Q: The target is the archaeal small ribosomal subunit protein eS17: MGNIRQTYIKRVAIDLIRHYPNDFNGDFANNKRKVLELTDLGVPVEGGEYHATYKKLANRIAGYTVRYVKRKRGT

The starting binder is a nanobody: QVQLVESGGGLVQPGGRLRLSCAASGFPFIFWPMQWYRQSPGTERELVAAISGIIGRTDYGDSVKGRFTISRDNAKTTVYLEMNSLKPEDTATYYCSAKLSRRRYWGRGTQVTVSS

Predicted starting complex, target first:
Amino acid sequence: MGNIRQTYIKRVAIDLIRHYPNDFNGDFANNKRKVLELTDLGVPVEGGEYHATYKKLANRIAGYTVRYVKRKRGT
Amino acid sequence: QVQLVESGGGLVQPGGRLRLSCAASGFPFIFWPMQWYRQSPGTERELVAAISGIIGRTDYGDSVKGRFTISRDNAKTTVYLEMNSLKPEDTATYYCSAKLSRRRYWGRGTQVTVSS
């Protein structure tokens, strides 16, 4: 995987919110679940949940979605 | 609705080259892996090449490593397969595929024929 640039993480997060504006909010746990559900970062597991193969990357993207939502929507 | 439309197939001599394209629509292309598969009459479809969405990794079938290159253009929502040093055994229908969470989608295919 190598070193992932911060600008890439920001772009992915913003693109996710643009495609799925109602799925992301100010809650990290919600947003991480959505990152895993809506991209190839998550692998489906039993019970309709998703497992993160690239945990650091998923966490960084989800974290930025939380910051973006709070900044842009005041939540 | 998901649509995958392949193009670029044709008849080529051994040692030749072709570039296949797959125009994708109806889903958030940049988040999902794309693949090329191929199938010859009387055989099962086999994976030729795969490219991840977010992670940026590629993978190839053993018989095409070093000869084929998969790439994607996220702005055009298009996946490519550059095929070099083509052999008669590469003759097949080539299918574009997208795996979205628990579902896989297929294009209708484009024929590649390598004949001396």
């Amino acid at each position: 995987m190598g070193n992932i640039r911060q600008t890439y993480i920001k772009r992915v997060a913003i693109d996710l919110i643009r495609h799925y504006p109602n799925d992301f909010n100010g809650d990290f746990a919600n947003n991480k679940r959505k990152v895993l559900e809506l991209t190839d970062l998550g692998v489906p597991v039993e019970g309709g949940e998703y497992h993160a193969t690239y945990k650091k990357l998923a966490n960084r993207i989800a974290g930025y979605t939380v910051r973006y939502v709070k900044r842009k929507r005041g939540t | 609705q998901v649509q995958l439309v392949e193009s670029g197939g044709g008849l080529v001599q051994p040692g030749g080259r072709l570039r296949l394209s797959c125009a994708a629509s109806g889903f958030p292309f940049i988040f999902w892996p794309m693949q090329w598969y191929r199938q010859s009459p009387g055989t099962e479809r086999e994976l030729v090449a795969a490219i991840s969405g977010i992670i940026g990794r590629t993978d190839y079938g053993d018989s095409v490593k070093g000869r084929f290159t998969i790439s994607r253009d996220n702005a055009k929502t298009t996946v490519y397969l550059e095929m070099n040093s083509l052999k008669p055994e590469d003759t097949a229908t080539y299918y574009c595929s997208a795996k979205l969470s628990r579902r896989r989608y297929w294009g209708r295919g484009t024929q590649v024929t390598v004949s001396s």

How does it sit?

A: All structures and binding effects here are a model's predictions, not measurements. Numbering runs sequentially along each chain. The binder's CDR1 lies against the target's Asp15, Leu16, His19, Tyr20 and Leu38 to Asp40. CDR2 meets target Tyr8, Val12, Thr39 to Leu41 and Tyr54, while CDR3 reaches target Pro44 and Tyr50. This design is our first reference.

Q: The binder's Ile30 rests on target Asp15, and its Trp32 on Leu38, Thr39 and Asp40. Would you estimate that I30N/W32T strengthens, weakens or preserves binding?

A: Weakens it greatly, by this estimate. No reliable pose emerges. Threonine may be too small to replace tryptophan, but this step cannot separate the changes.

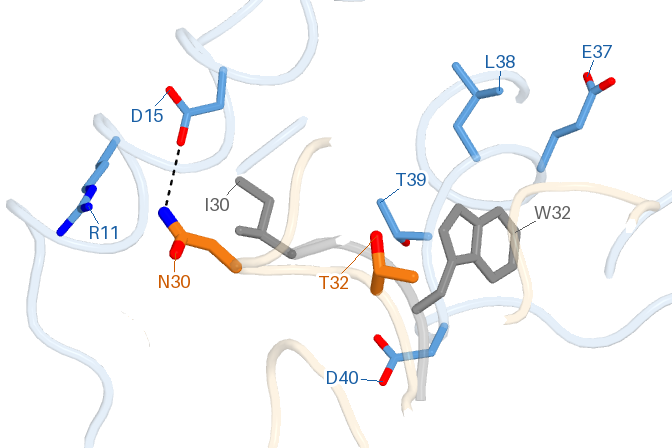
I30N/W32T near target Asp15 and Leu38 to Asp40, with old side chains gray, new ones orange and target residues blue. Each close-up shows one of several predicted models, with close polar atoms joined by dashes; some don't hold up in repeat predictions, and the text doesn't count them.

Q: Binder Phe31 contacts target Asp15, Leu16, His19, Tyr20 and Thr39, with a backbone-to-backbone hydrogen bond to Asp40, which binder Ser52 grazes. Does F31V/S52T retain less predicted affinity than the reference?

A: Yes, far less is predicted, and its placement is uncertain. Valine probably cannot span the ring's patch, though S52T may contribute.

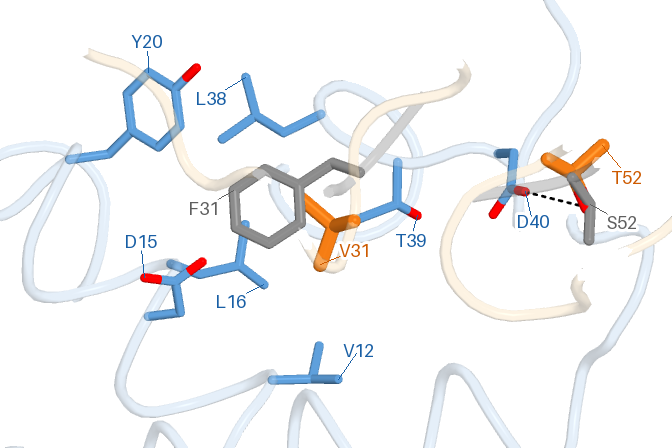
F31V/S52T near target Leu16, Tyr20 and Asp40.

Q: The backbone of binder Gly53 hydrogen-bonds to target Asp40. Is G53M expected to bind less well?

A: Yes, weaker binding is predicted. Methionine only brushes target Tyr8 and Asp40. Binder Ser52 gains a bond to Asp40, but Ile54 loses its own, and Arg57 loses one to target Tyr54. A side chain here seems to displace the loop.

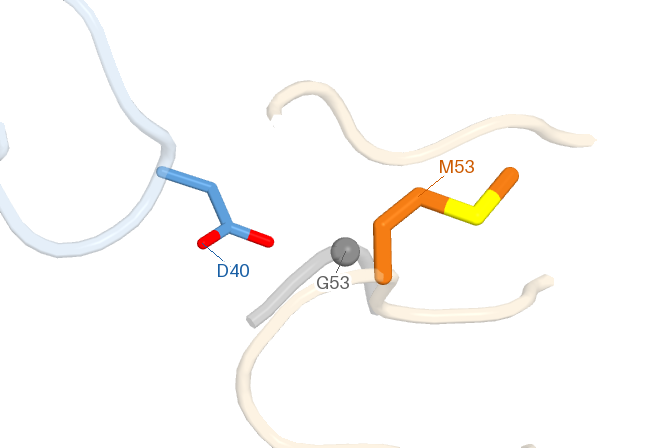
G53M beside target Asp40.

Q: Binder Pro28 leans on target His19, a partner of Phe31 too. With P28E/F31L, is the binder predicted to hold on any differently?

A: Yes, it is predicted to lose hold badly, with no dependable pose. Losing the aromatic ring or proline's rigidity could be responsible.

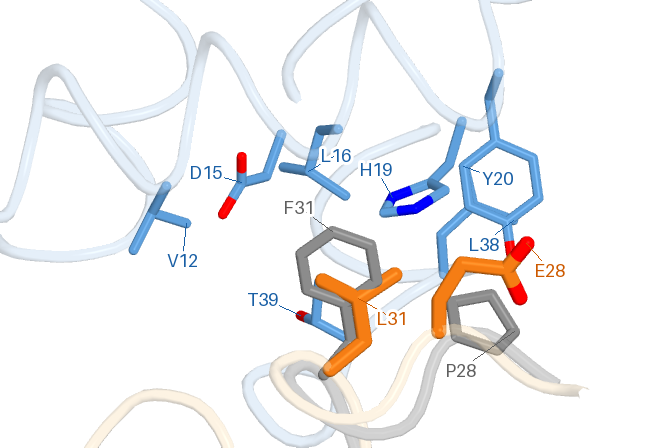
P28E/F31L near target Leu16, His19 and Tyr20.

Q: Binder Trp32 covers target Leu38 to Asp40, and Arg57 hydrogen-bonds to target Tyr54. What is your estimate for W32H/R57I?

A: It strengthens binding, by this estimate, and becomes the reference. His32 only skims target Leu38 and Asp40, but binder Ile57 packs against target Tyr54, and binder Ile55 gains target Leu57. Nonpolar packing may suit this patch, although neither change is tested alone.

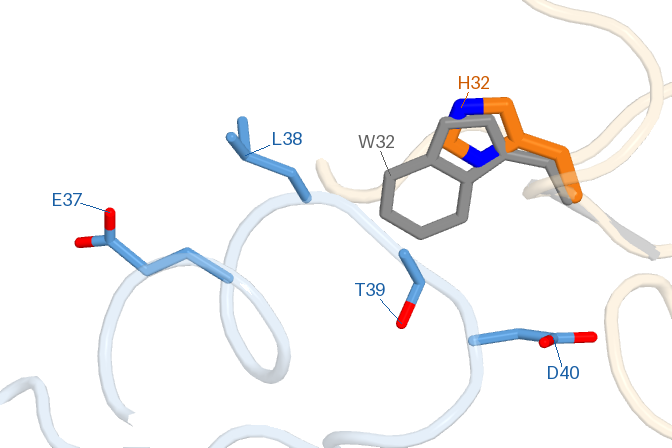
W32H beside target Glu37 to Asp40.

Q: Binder His32 makes only light contact with target Leu38 and Asp40. Does H32M retain less computed affinity?

A: Yes, much less is predicted, with no trustworthy pose. Such slight contacts don't explain this; perhaps the position needs a hydrogen-bond donor, which histidine and tryptophan both offer.

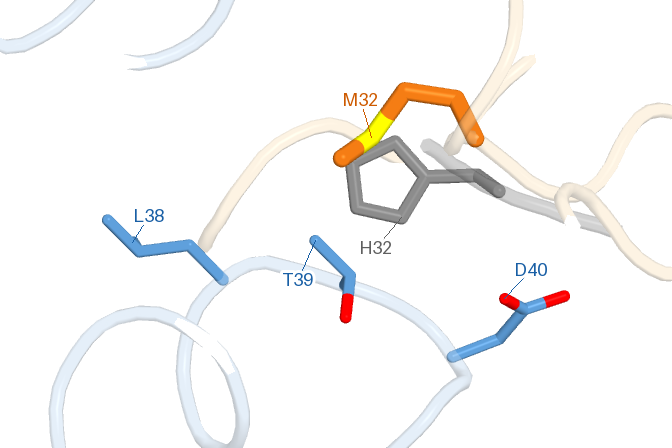
H32M beside target Leu38 to Asp40.

Q: Binder Ile30 still rests on target Asp15. Is I30N alone expected to bind less well?

A: No, better binding is predicted, and it becomes the reference. Asn30 hardly meets Asp15, but a polar group plausibly suits that charged neighbor better. This points to W32T as the first step's problem, although the background differs.

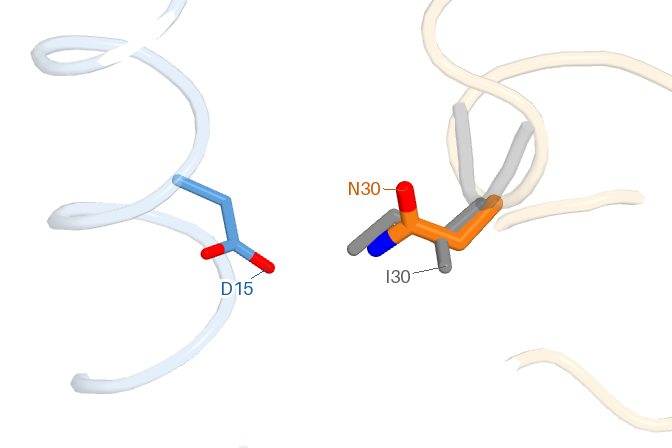
I30N beside target Asp15.

Q: Binder Pro33 sits against target Asp40, and Ser101 now hydrogen-bonds to the backbone of target Glu37. Does P33K/S101G change the modelled hold?

A: Yes, it is predicted to hold better, and both changes carry forward. Lys33 bonds to Asp40 through its backbone, possibly using the amide hydrogen that proline lacks. Gly101 grazes target Glu37, Pro44 and Tyr50. Binder Arg102 gains target Gly48, while Ile54 leaves target Val12. Either change could be the cause.

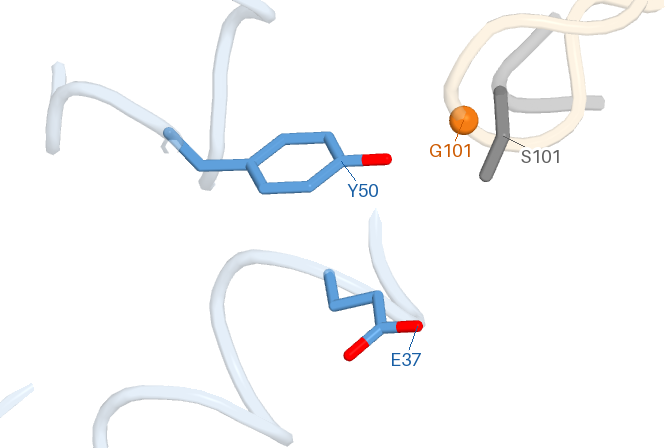
S101G near target Glu37 and Tyr50.

Q: Binder Arg102 lies on target Pro44 and Gly48 and hydrogen-bonds to the backbones of Val45, Gly48 and Glu49. Your estimate for R102K?

A: It preserves binding, by this estimate, so the reference stays. Lysine rests on target Pro44 and Tyr50 without those bonds, suggesting that a long, positive side chain suffices.

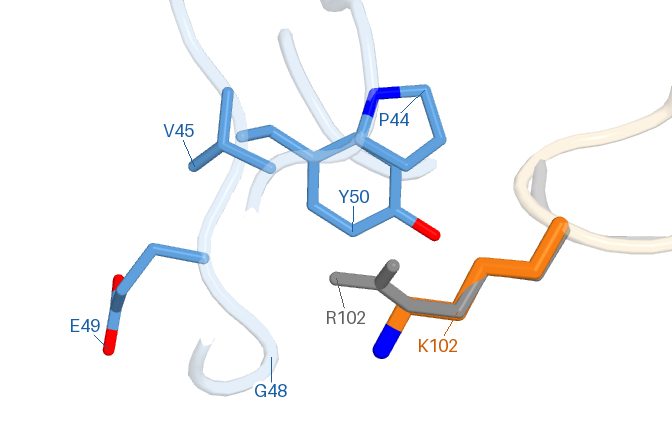
R102K near target Pro44, Val45 and Gly48 to Tyr50.

Q: Binder Ile54 touches target Thr39 and Leu41, and its backbone bonds to Tyr8 and Asp40. Arg102 holds the strands around target Pro44. Does I54V/R102S retain less predicted affinity?

A: Yes, less is predicted. Val54 keeps the same contacts, whereas Ser102 scarcely reaches Pro44, so the shortening at 102 is the likelier cause.

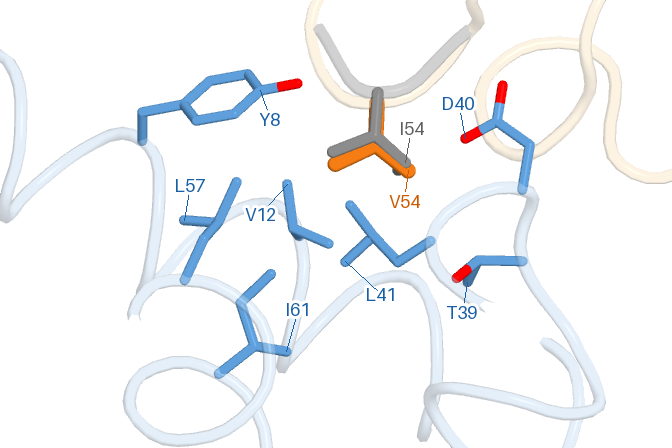
I54V near target Tyr8 and Thr39 to Leu41.

Q: With binder Phe31 on the patch around target Leu16, and Arg102 on the strands, is F31V/R102Y expected to bind less well?

A: Yes, far weaker binding is predicted. Val31 keeps target Leu16, Thr39 and the Asp40 bond and adds Val12, but loses Asp15, His19 and Tyr20. Tyr102 meets target Pro44 and Tyr50 without arginine's bonds, and binder Ile54 loses its Asp40 bond. Lysine also lacks arginine's bonds, so losing the ring at 31 or the charge at 102 probably matters more.

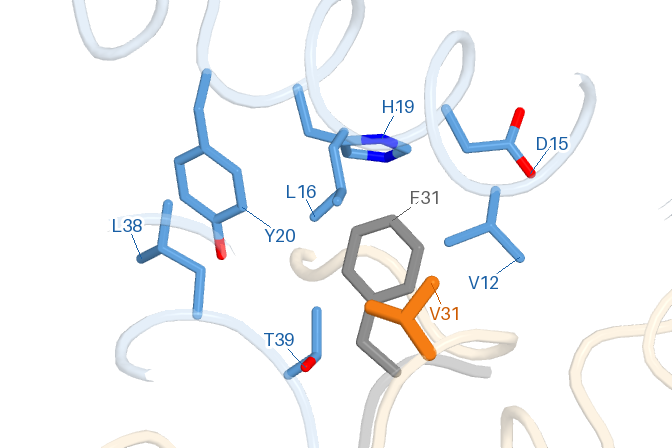
F31V near target Val12, Leu16 and Thr39.

Q: Binder Lys33 and Ile54 both bond to target Asp40 through their backbones. Does K33T/I54Y alter the modelled hold?

A: Yes, a large loss is predicted. Thr33 adds another bond to Asp40, but binder Tyr54 trades isoleucine's contacts for packing on target Tyr8, Arg11 and Val12 and a bond to Asp15. The ring may be too bulky for isoleucine's place.

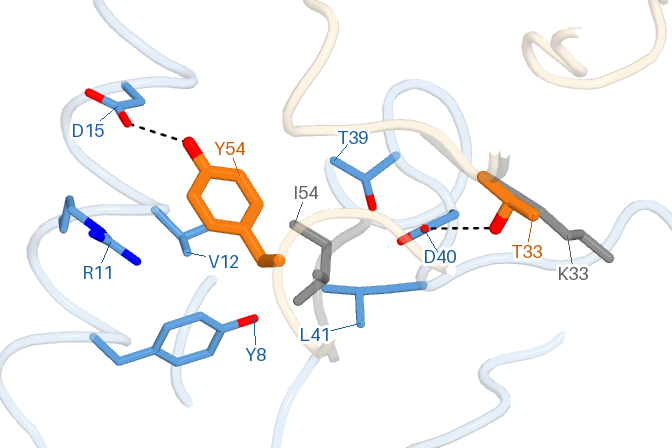
K33T/I54Y near target Tyr8, Asp15 and Asp40.

Q: Binder Asn30 brushes target Asp15, and Ile57 lies against target Tyr54. How would you estimate N30H/I57L?

A: Binding is preserved, by this estimate, and the reference stands. Both contacts persist, and binder Ile54 regains target Val12. Each change keeps its position's polar or nonpolar character, which may be enough.

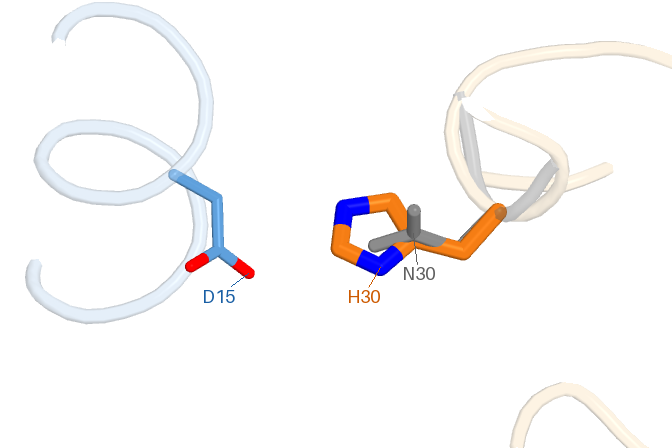
N30H beside target Asp15.

Q: Binder Phe31 covers target Leu16 and its neighbors, while Ser52 grazes target Asp40. Does F31D/S52L retain less computed affinity?

A: Yes, far less is predicted, without a credible pose. Aspartate would put negative charge on a partly nonpolar patch beside target Asp15, though leucine's share is unknown.

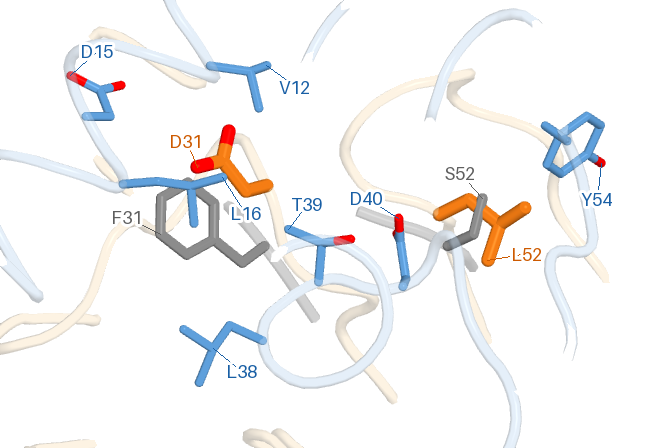
F31D/S52L near target Asp15, Leu16 and Asp40.

Q: Binder Phe31 sits on that same patch, and Ile57 on target Tyr54. Is weaker binding expected from F31I/I57P?

A: Yes, much weaker binding is predicted, and the pose is unresolved. Isoleucine lacks the ring's breadth, and proline may distort CDR2.

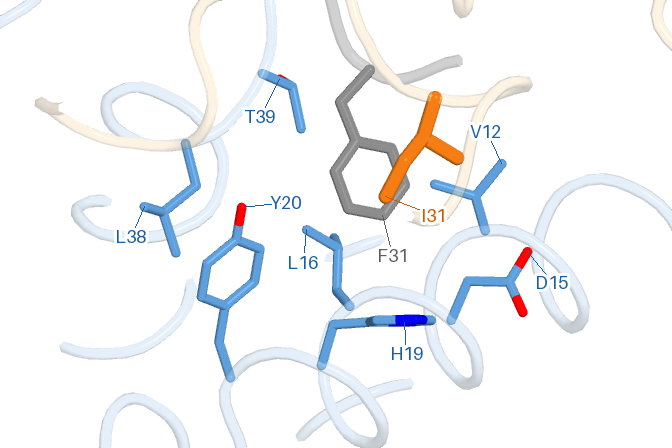
F31I near target Leu16, His19 and Tyr20.

Q: Binder Phe31 and Ile54 both touch target Thr39 and bond to Asp40. Is F31I/I54Y expected to hold on differently?

A: Yes, it is predicted to lose hold severely, with no settled pose. Disturbing both sets of contacts probably leaves too little support.

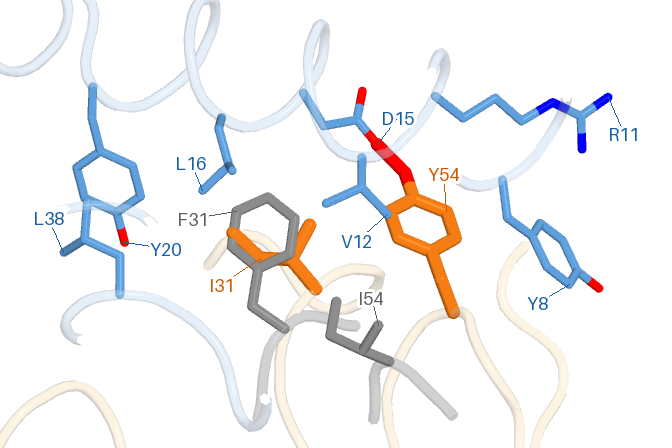
F31I/I54Y near target Tyr8, Val12 and Leu16.

Q: The backbones of binder Lys33 and Gly53 each bond to target Asp40. Your estimate for K33L/G53P?

A: It weakens binding sharply, by this estimate. Leu33 grazes Asp40, and Pro53 presses against it, but both bonds vanish. Binder Ile54 gains packing on Asp40, while Ile55 leaves target Leu57. Proline's inability to donate a backbone hydrogen bond is a likely factor.

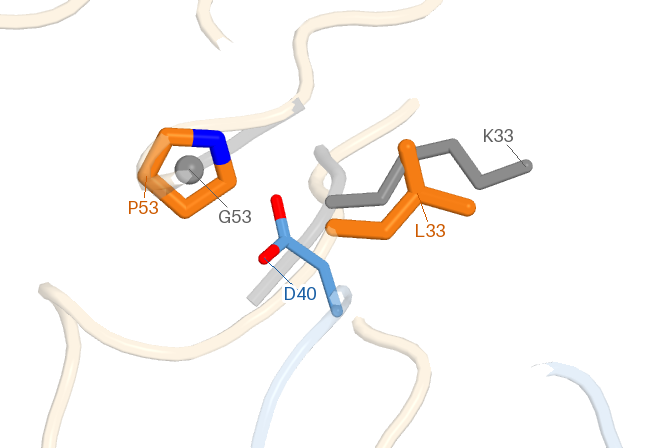
K33L/G53P beside target Asp40.

Q: Binder His32 now hydrogen-bonds to the backbone of target Leu38. Does H32R retain less predicted affinity?

A: No, about the same is predicted, so histidine stays. Arginine bonds to the backbones of target Glu37 and Leu38 and packs against Leu38, while binder Lys33 gains packing on Asp40. This fits a preference for a sizeable donor at 32.

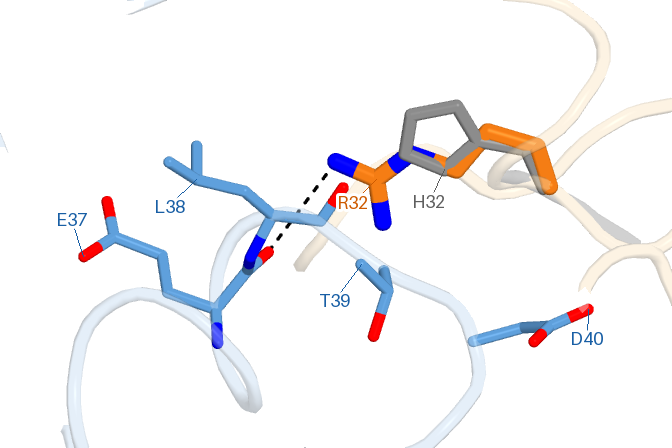
H32R beside target Glu37 to Asp40.

Q: Binder Ser52 lightly touches target Asp40. Is S52H expected to bind less well?

A: No, comparable binding is predicted, and serine stays. Histidine's contact is equally slight. Binder Ile55 loses target Leu41 and Leu57, and the contacts don't explain why that costs so little.

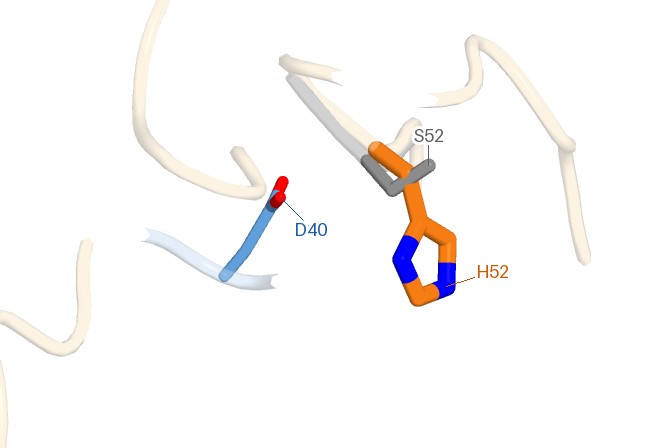
S52H beside target Asp40.

Q: Which design is best overall?

A: The one carrying I30N/W32H/P33K/R57I/S101G, predicted to bind far better than the start, with a confidently modelled interface: QVQLVESGGGLVQPGGRLRLSCAASGFPFNFHKMQWYRQSPGTERELVAAISGIIGITDYGDSVKGRFTISRDNAKTTVYLEMNSLKPEDTATYYCSAKLGRRRYWGRGTQVTVSS

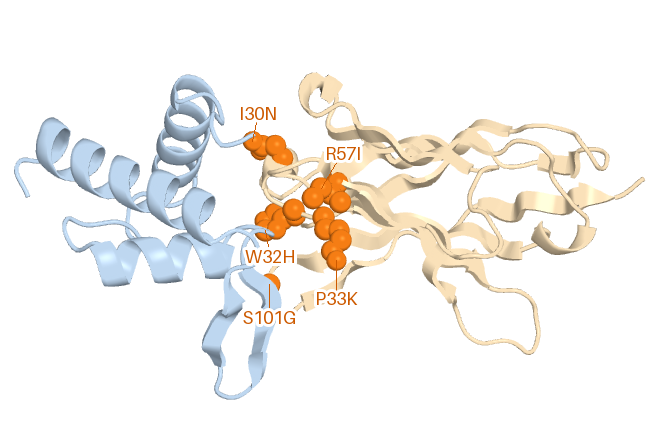
The final complex, target pale blue and binder pale orange, with side chains that differ from the start as orange spheres.

Q: What does this target want from a binder?

A: The predictions favor backbone hydrogen bonds to target Asp40 from binder positions 31, 33, 53 and 54, so keep glycine at 53 and avoid proline there and probably at 33. They favor phenylalanine at 31, across target Asp15, Leu16, His19, Tyr20 and Thr39; every replacement fares badly, though always alongside another change.

They also favor a polar residue at 30, histidine or arginine at 32, and aliphatic side chains at 54, 55 and 57 against target Leu41, Tyr54 and Leu57. Position 102 appears to prefer a long, positive side chain near target Pro44. Methionine at 32 or 53 is disfavored, and probably so are threonine at 32 and tyrosine at 54.